The target was the bacterial endoribonuclease YoeB.

Target sequence: MGFRLVFSKQALKDARKLEQASLDRKAKKLLKILSENPFQNPPPYETLVGDLTGKYSRRINIHHRLVYKVLEEESTVIVFRMWTHYE

Starting nanobody (VHH), numbered sequentially along the chain: QVQLVESGGGLVQAGGSLRLSCAASGFTVSDYVVGWYRQAPGKQRELVAAIALFALTFYADFVKGRFTISRGNAKNTVYLQMNSLSVEDTAVYYCATDLPTPDGSGYTDYWGQGTQVTVSS

The predicted pose of the binder on its target:
């Protein structure tokens, strides 16, 4: 295991929504990639800007994204979101 | 307070089995990554197995196939089923979790006290 995965409280709520939507397998694939090499490409990722500077995004499907931060010195990935809302 | 308490260690003959338990308080085990680590005398601590969201599991190469990590959410406990044990598995086994700091800048590690596993030939 190259990187530890850590989940925020909001990411945990998102995970339950993904399970209810039968998207947990797609989320699992991305989480496995993050644990091995969070900078692996393909699949592509986006470097976020503005209020989310320092974070990255990977697509789960056309509606939902996995948002995370990489702490390279600590070999840790913090997952903040896995469910994108329209508000 | 976050606490992790290991149990289930002991003396077992080579080829035997043990089931370790990690009882957690102060957080919900199904919500975070919980891992088992081990440290043999004179060696560095090493990951054995971890379980995360969606029942995603990770195993060190040396234990894949012999050990199974699982959790009992009703008891807020993570288990390590260890089969086909050999002398090389003799170590203190620890459970641990990493919780993010509130500001998201880092994480805090929490460790149990450890449980001794001794495998005799």
């Amino acid at each position: 295991m190259g990187f530890r995965l850590v989940f925020s409280k909001q990411a945990l709520k998102d995970a339950r929504k993904l399970e209810q939507a039968s998207l947990d397998r797609k989320a699992k694939k991305l989480l496995k990639i993050l644990s091995e090499n969070p900078f692996q490409n393909p699949p592509p990722y986006e470097t976020l800007v503005g209020d989310l500077t320092g974070k990255y995004s990977r697509r789960i499907n056309i509606h939902h994204r996995l948002v995370y931060k990489v702490l390279e010195e600590e070999s840790t990935v913090i997952v903040f979101r896995m469910w994108t809302h329209y508000e | 307070q976050v606490q992790l308490v290991e149990s289930g260690g002991g003396l077992v003959q080579a080829g035997g089995s043990l089931r370790l338990s990690c009882a957690a308080s102060g957080f919900t085990v199904s919500d975070y990554v919980v891992g088992w680590y081990r440290q043999a005398p004179g060696k560095q601590r090493e990951l054995v197995a971890a379980i995360a969201l969606f029942a995603l599991t990770f195993y060190a190469d040396f234990v894949k196939g012999r050990f199974t990590i699982s959790r009992g959410n009703a008891k807020n406990t993570v288990y390590l089923q260890m089969n086909s044990l050999s002398v090389e598995d003799t170590a203190v086994y620890y459970c641990a979790t990493d919780l993010p700091t509130p500001d998201g800048s880092g994480y805090t590690d929490y460790w149990g006290q450890g449980t001794q596993v001794t495998v005799s030939s």

All structures and binding effects were computed, and none was tested experimentally.

The first round combined V33I in CDR1 with F58Y in CDR2. Val33 had rested against target Leu5 and Phe7, and Phe58 against target Met1, Lys32 and Ser35. The pair was predicted to be damaging, and the starting design remained the incumbent, the best so far. The variant could not be placed reliably on the target, and neither replacement could be blamed individually.

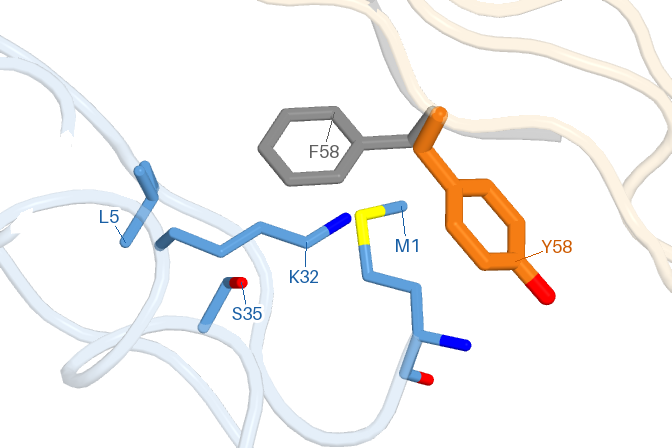
F58Y is overlaid on the earlier pose, with the old side chain gray, the new one orange, and target Met1, Leu5, Lys32 and Ser35 blue. These views use one predicted model apiece and draw its polar contacts as dashes; some don't hold up in repeat predictions, and the text doesn't count them.

Round 2 tested L53M in CDR2, where leucine contacted target Phe7 and Leu12. The replacement was predicted to be tolerated but was not kept. Its binding geometry was uncertain, so methionine's contacts could not be assigned.

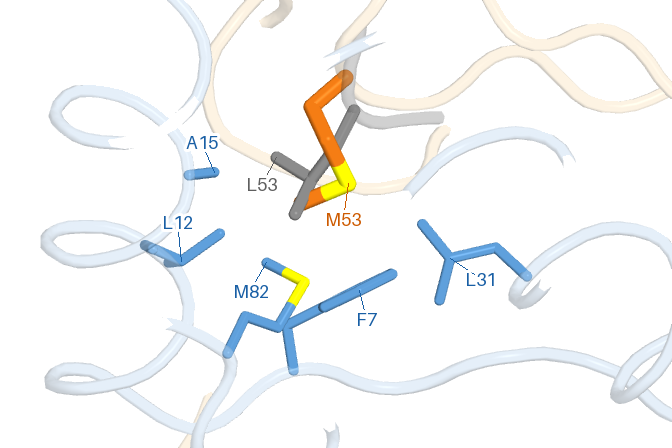
L53M is shown with target Phe7, Leu12, Ala15, Leu31 and Met82.

In round 3, Y107E replaced a CDR3 tyrosine that hydrogen-bonded to target Arg4 and lay against Thr76. Predicted affinity was lower, and the incumbent stood. No dependable pose emerged, although the result suggested that a negative charge near Arg4 could not substitute for the ring.

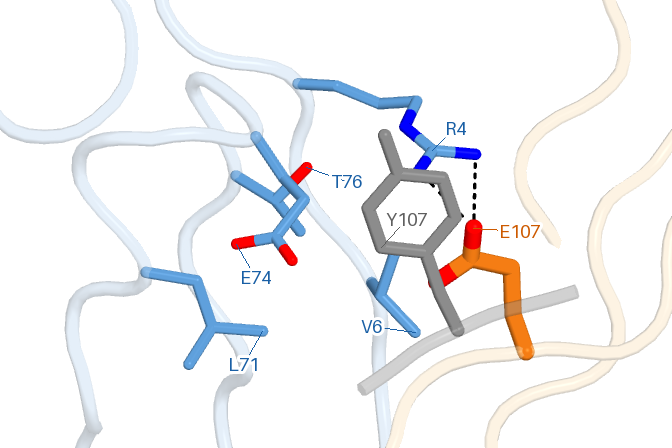
Y107E is shown with target Arg4, Val6, Leu71, Glu74 and Thr76.

Round 4 introduced Y32Q in CDR1, where tyrosine touched target Leu12. This was expected to enhance affinity, and the variant became the incumbent. Gln32 hydrogen-bonded to the backbone of target Phe7, while binder Tyr107 gained contact with target Leu71. The amide probably suited the exposed backbone of this strand better than the bulky ring had.

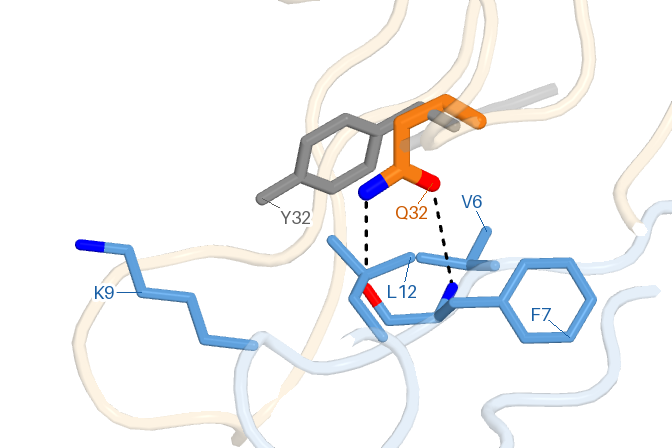
Y32Q is shown with target Val6, Phe7, Lys9 and Leu12.

Round 5 examined F54W in CDR2. Phe54 sat among target Ala15, Leu18, Glu19, Asp24, Ala27, Lys28, Leu31 and Met82, with a backbone hydrogen bond to Lys28. Predicted affinity was essentially unchanged, so phenylalanine stayed. Tryptophan preserved those contacts and added a hydrogen bond to the Ala15 backbone. Binder Thr57 also gained a backbone hydrogen bond to target Lys32, but binder Leu53 lost target Leu12. This largely helical pocket apparently accommodated either ring.

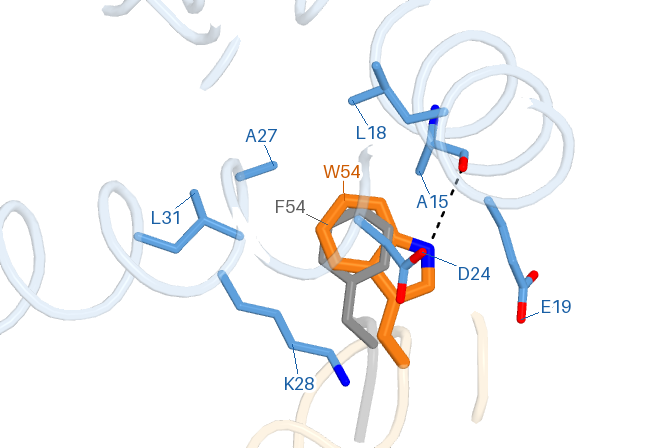
F54W is shown with target Ala15, Leu18, Glu19, Asp24, Ala27, Lys28 and Leu31.

In round 6, F58D removed the ring lying against target Met1 and Ser35. The replacement was predicted to diminish binding and was dropped. The modeled complex was too uncertain to interpret, but a short, charged side chain would plausibly be a poor partner for methionine.

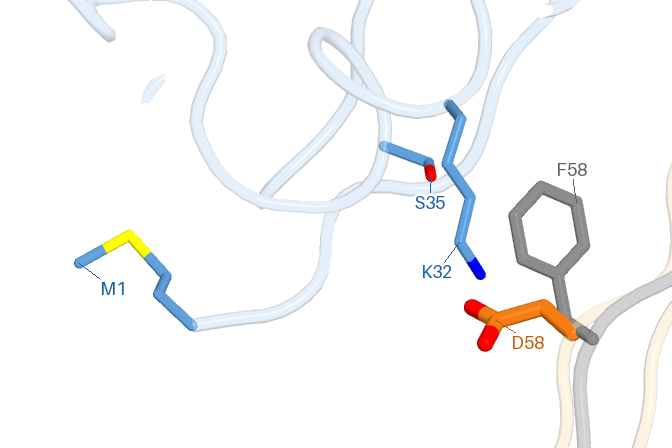
F58D is shown with target Met1, Lys32 and Ser35.

Round 7 tested G104L at a CDR3 glycine that only grazed target Ile78 and Phe80. Predicted affinity was much higher, making this the new incumbent. Leu104 packed against target Ser8 and Phe80, and binder Gln32 added packing against target Phe7, although binder Asp109 lost its salt bridge to target Arg4. Leucine likely covered hydrophobic surface that glycine had left open.

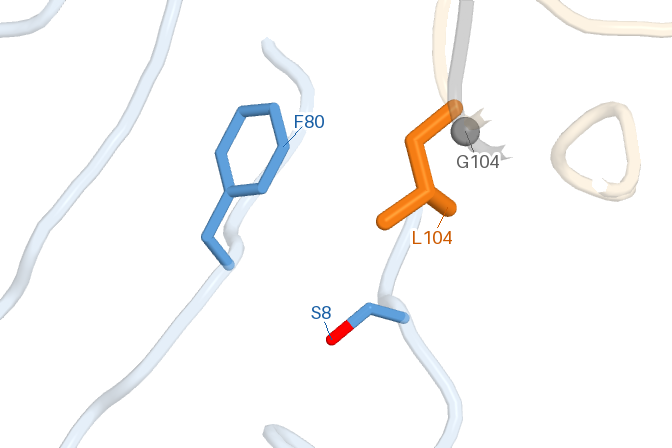
G104L is shown with target Ser8 and Phe80.

Round 8 applied G106I to a nearby glycine in marginal contact with target Leu71 and Ile78. It was predicted to be severely damaging, and glycine was retained. Ile106 found no stable partner. Binder Gln32 lost both interactions with target Phe7, and binder Tyr107 lost target Val6, despite gains elsewhere in CDR3 that included the Asp109 salt bridge. A branched residue may have distorted a loop that depended on glycine's flexibility.

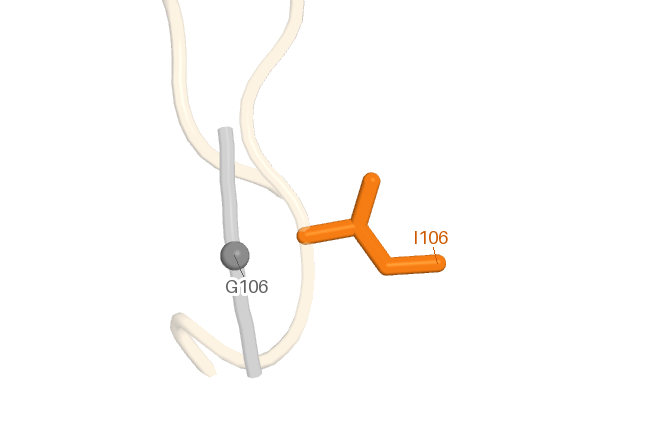
G106I is shown with the old binder overlaid on the new pose and no target residue near enough to draw.

In round 9, D31Q altered a CDR1 aspartate that touched target Leu12. The replacement was expected to reduce affinity and was not adopted. Gln31 still touched Leu12, while packing against target Phe7 passed from binder Gln32 to Val33. These contacts did not clearly explain the result. Charge may have mattered, since Asp31 had formed a salt bridge with target Arg16 in the starting design.

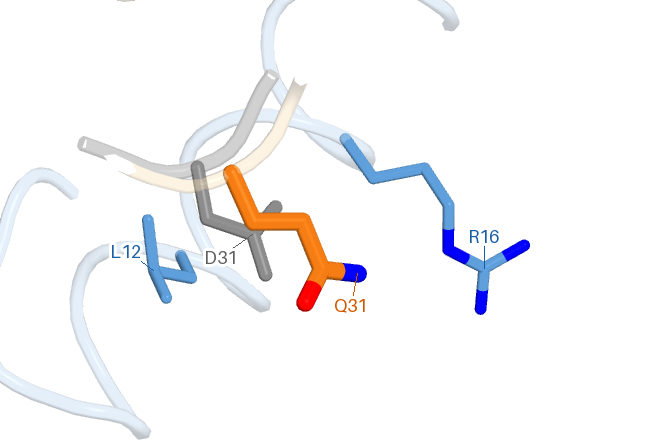
D31Q is shown with target Leu12 and Arg16.

Round 10 introduced V33L, where valine contacted target Leu5. The change was predicted to be advantageous and was carried forward. Leu33 reached target Met1 as well as Leu5. Binder Ala50 also met Met1 and binder Leu53 reached target Ala15, while binder Tyr107 stopped packing against target Arg4. Leucine's extra reach probably filled this nonpolar patch more fully.

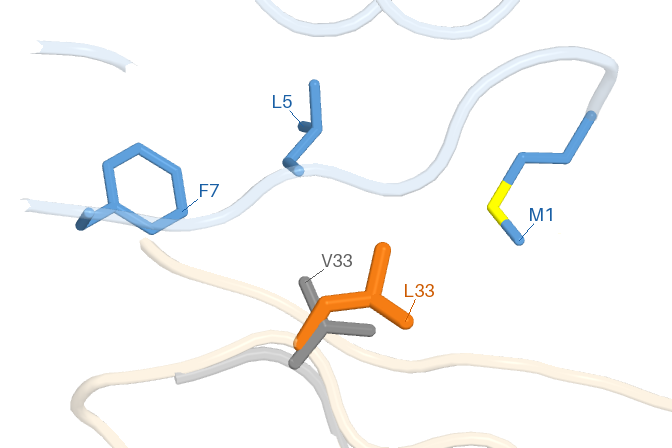
V33L is shown with target Met1, Leu5 and Phe7.

Round 11 tested Q32D at the glutamine that packed against target Phe7 and bonded to its backbone. Predicted affinity was lower, leaving the incumbent in place. Asp32 merely brushed target Phe7 and Leu12, and binder Leu33 lost target Met1. Aspartate is shorter and lacks an amide donor, which likely cost the hydrogen bond.

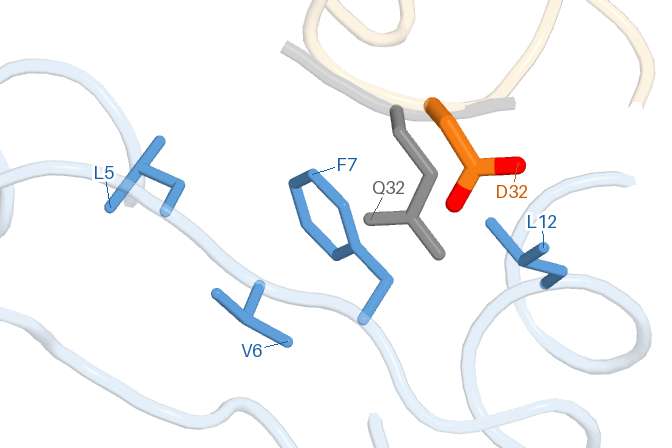
Q32D is shown with target Leu5, Val6, Phe7 and Leu12.

Round 12 paired D31F with L56W. Asp31 had touched target Leu12, and Leu56 in CDR2 had lain along target Lys28, Leu31 and Lys32. Together they were predicted to diminish binding sharply, and both were discarded. No trustworthy pose was obtained. Crowding against the helix and loss of charge were possible causes that could not be separated.

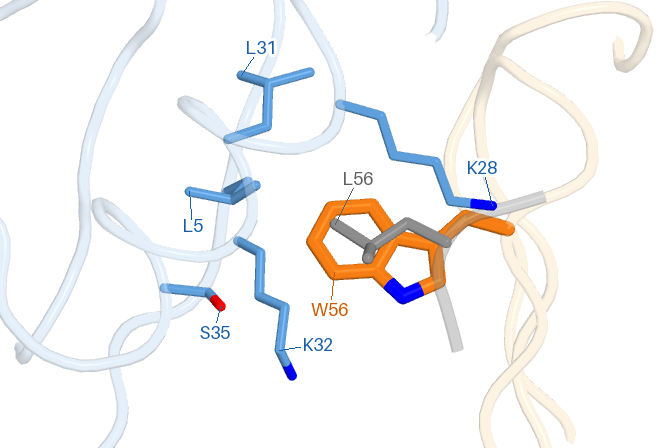
L56W is shown with target Leu5, Lys28, Leu31, Lys32 and Ser35.

In round 13, Q32L again replaced the glutamine bonded to the backbone of target Phe7. This was expected to reduce affinity greatly, and glutamine stayed. Leu32 made only glancing contact with target Leu12. Alongside the tyrosine and aspartate results, this suggested that the position needed a suitably placed hydrogen-bonding group more than hydrophobic bulk.

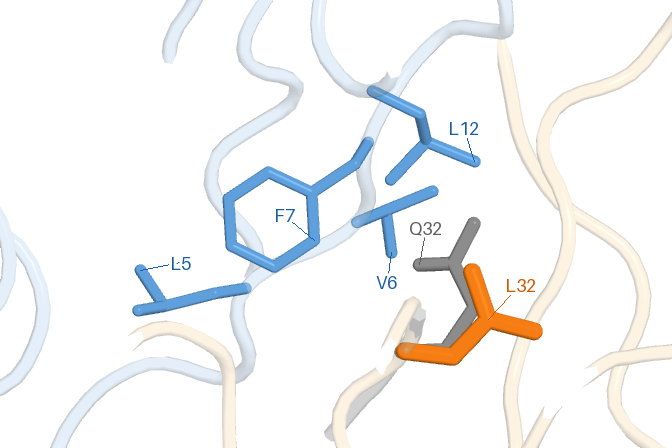
Q32L is shown with target Leu5, Val6, Phe7 and Leu12.

Round 14 combined D98Y and Y107H in CDR3. Asp98 had formed a salt bridge with target Arg4, while Tyr107 had hydrogen-bonded to that arginine and contacted target Val6, Leu71, Glu74 and Thr76. The pair was predicted to boost binding and entered the incumbent. Tyr98 packed against Arg4, and His107 touched Val6 and Thr76 while hydrogen-bonding to Glu74 and Thr76. Binder Asp109 regained its salt bridge to Arg4, perhaps compensating for the removed charge, while binder Leu33 lost target Leu5. Neither replacement could be credited alone.

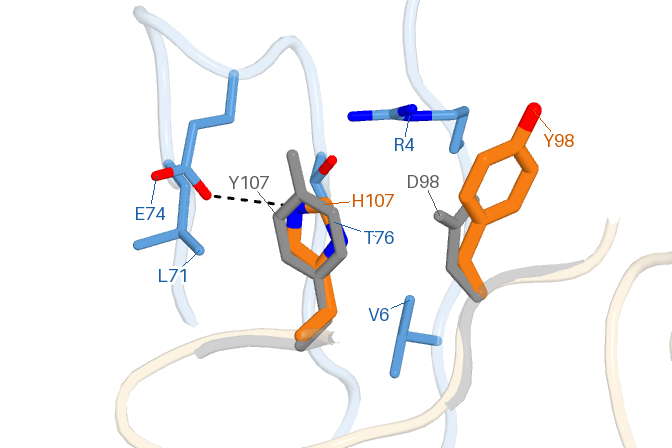
Y107H and D98Y are shown with target Arg4, Val6, Leu71, Glu74 and Thr76.

Round 15 tested Y98F with H107R, changing the ring against target Arg4 and the histidine contacting target Val6, Glu74 and Thr76. The combination was predicted to be tolerated, without displacing the incumbent. Phe98 still lay against Arg4, suggesting that the hydroxyl was dispensable. Arg107 hydrogen-bonded to Thr76 and the Glu74 backbone but brought positive charge close to Arg4. That target arginine gained a hydrogen bond with binder Tyr37 and lost its salt bridge with binder Asp109, so gains and losses may have canceled.

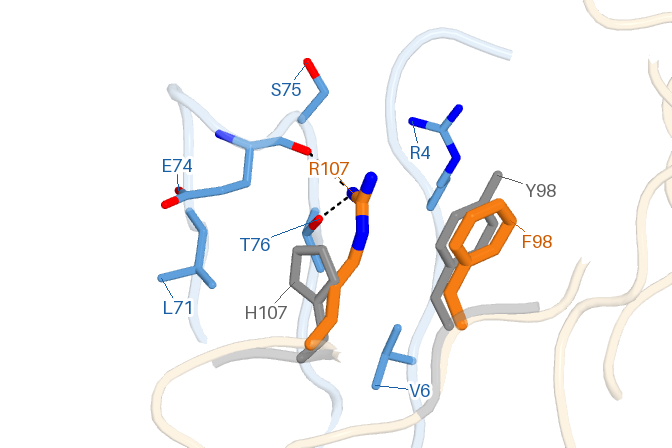
H107R and Y98F are shown with target Arg4, Val6, Leu71, Glu74, Ser75 and Thr76.

Round 16 combined Q32L with L53W. Gln32 had engaged target Phe7, and Leu53 had contacted target Phe7, Leu12 and Ala15. Predicted affinity was far lower, and neither was kept. Leu32 had no persistent contact, while Trp53 touched target Phe7, Ala15, Leu31 and Met82. Binder Phe54 lost target Leu18 and Ala27, possibly through crowding. Because Q32L alone had been predicted to be very damaging, the tryptophan's share remained unclear.

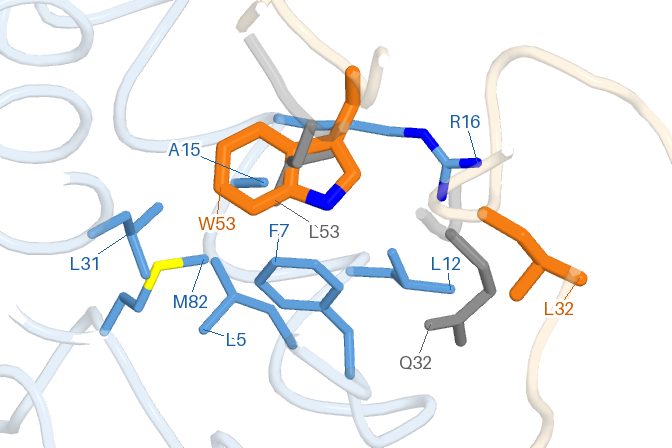
L53W and Q32L are shown with target Leu5, Phe7, Leu12, Ala15, Arg16, Leu31 and Met82.

The best design overall was the round 14 variant, carrying Y32Q, V33L, D98Y, G104L and Y107H. Its predicted affinity was much higher than that of the start, and its interface was modeled with confidence.

Final sequence: QVQLVESGGGLVQAGGSLRLSCAASGFTVSDQLVGWYRQAPGKQRELVAAIALFALTFYADFVKGRFTISRGNAKNTVYLQMNSLSVEDTAVYYCATYLPTPDLSGHTDYWGQGTQVTVSS

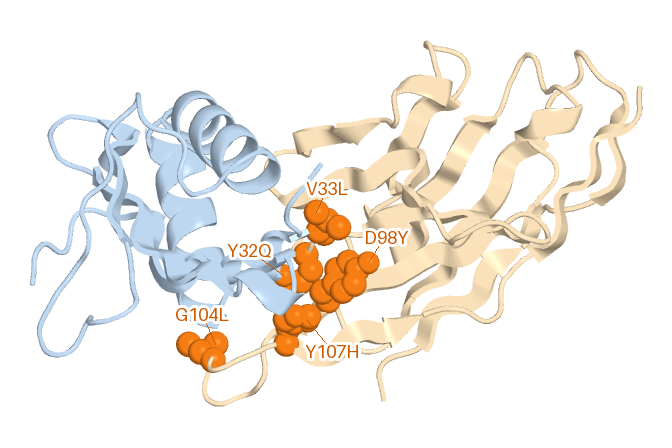
The final complex is shown with the target pale blue, the binder pale orange and the side chains that differ from the start as orange spheres.

Overall, the predictions favored a hydrophobic center supported by well-placed polar groups. In CDR2, they favored an aromatic residue at 54 in the target's helical pocket, flanked by leucines at 53 and 56. Binder Leu33, Leu47, Ala50 and Phe58 supplied nonpolar contacts around target Met1. In CDR1, glutamine was preferred at 32, where it bonded to the target Phe7 backbone, and aspartate at 31. In CDR3, the models favored leucine at 104 against target Phe80, and a ring at 98 against target Arg4 combined with a residue at 107 able to hydrogen-bond to target Glu74 and Thr76. Binder Asp109 provided the countercharge to Arg4. The predictions argued against removing the amide at 32, placing acidic residues at 58 or 107, exchanging Gly106 for a bulky branched residue, or introducing large aromatics at 31 and 56 together.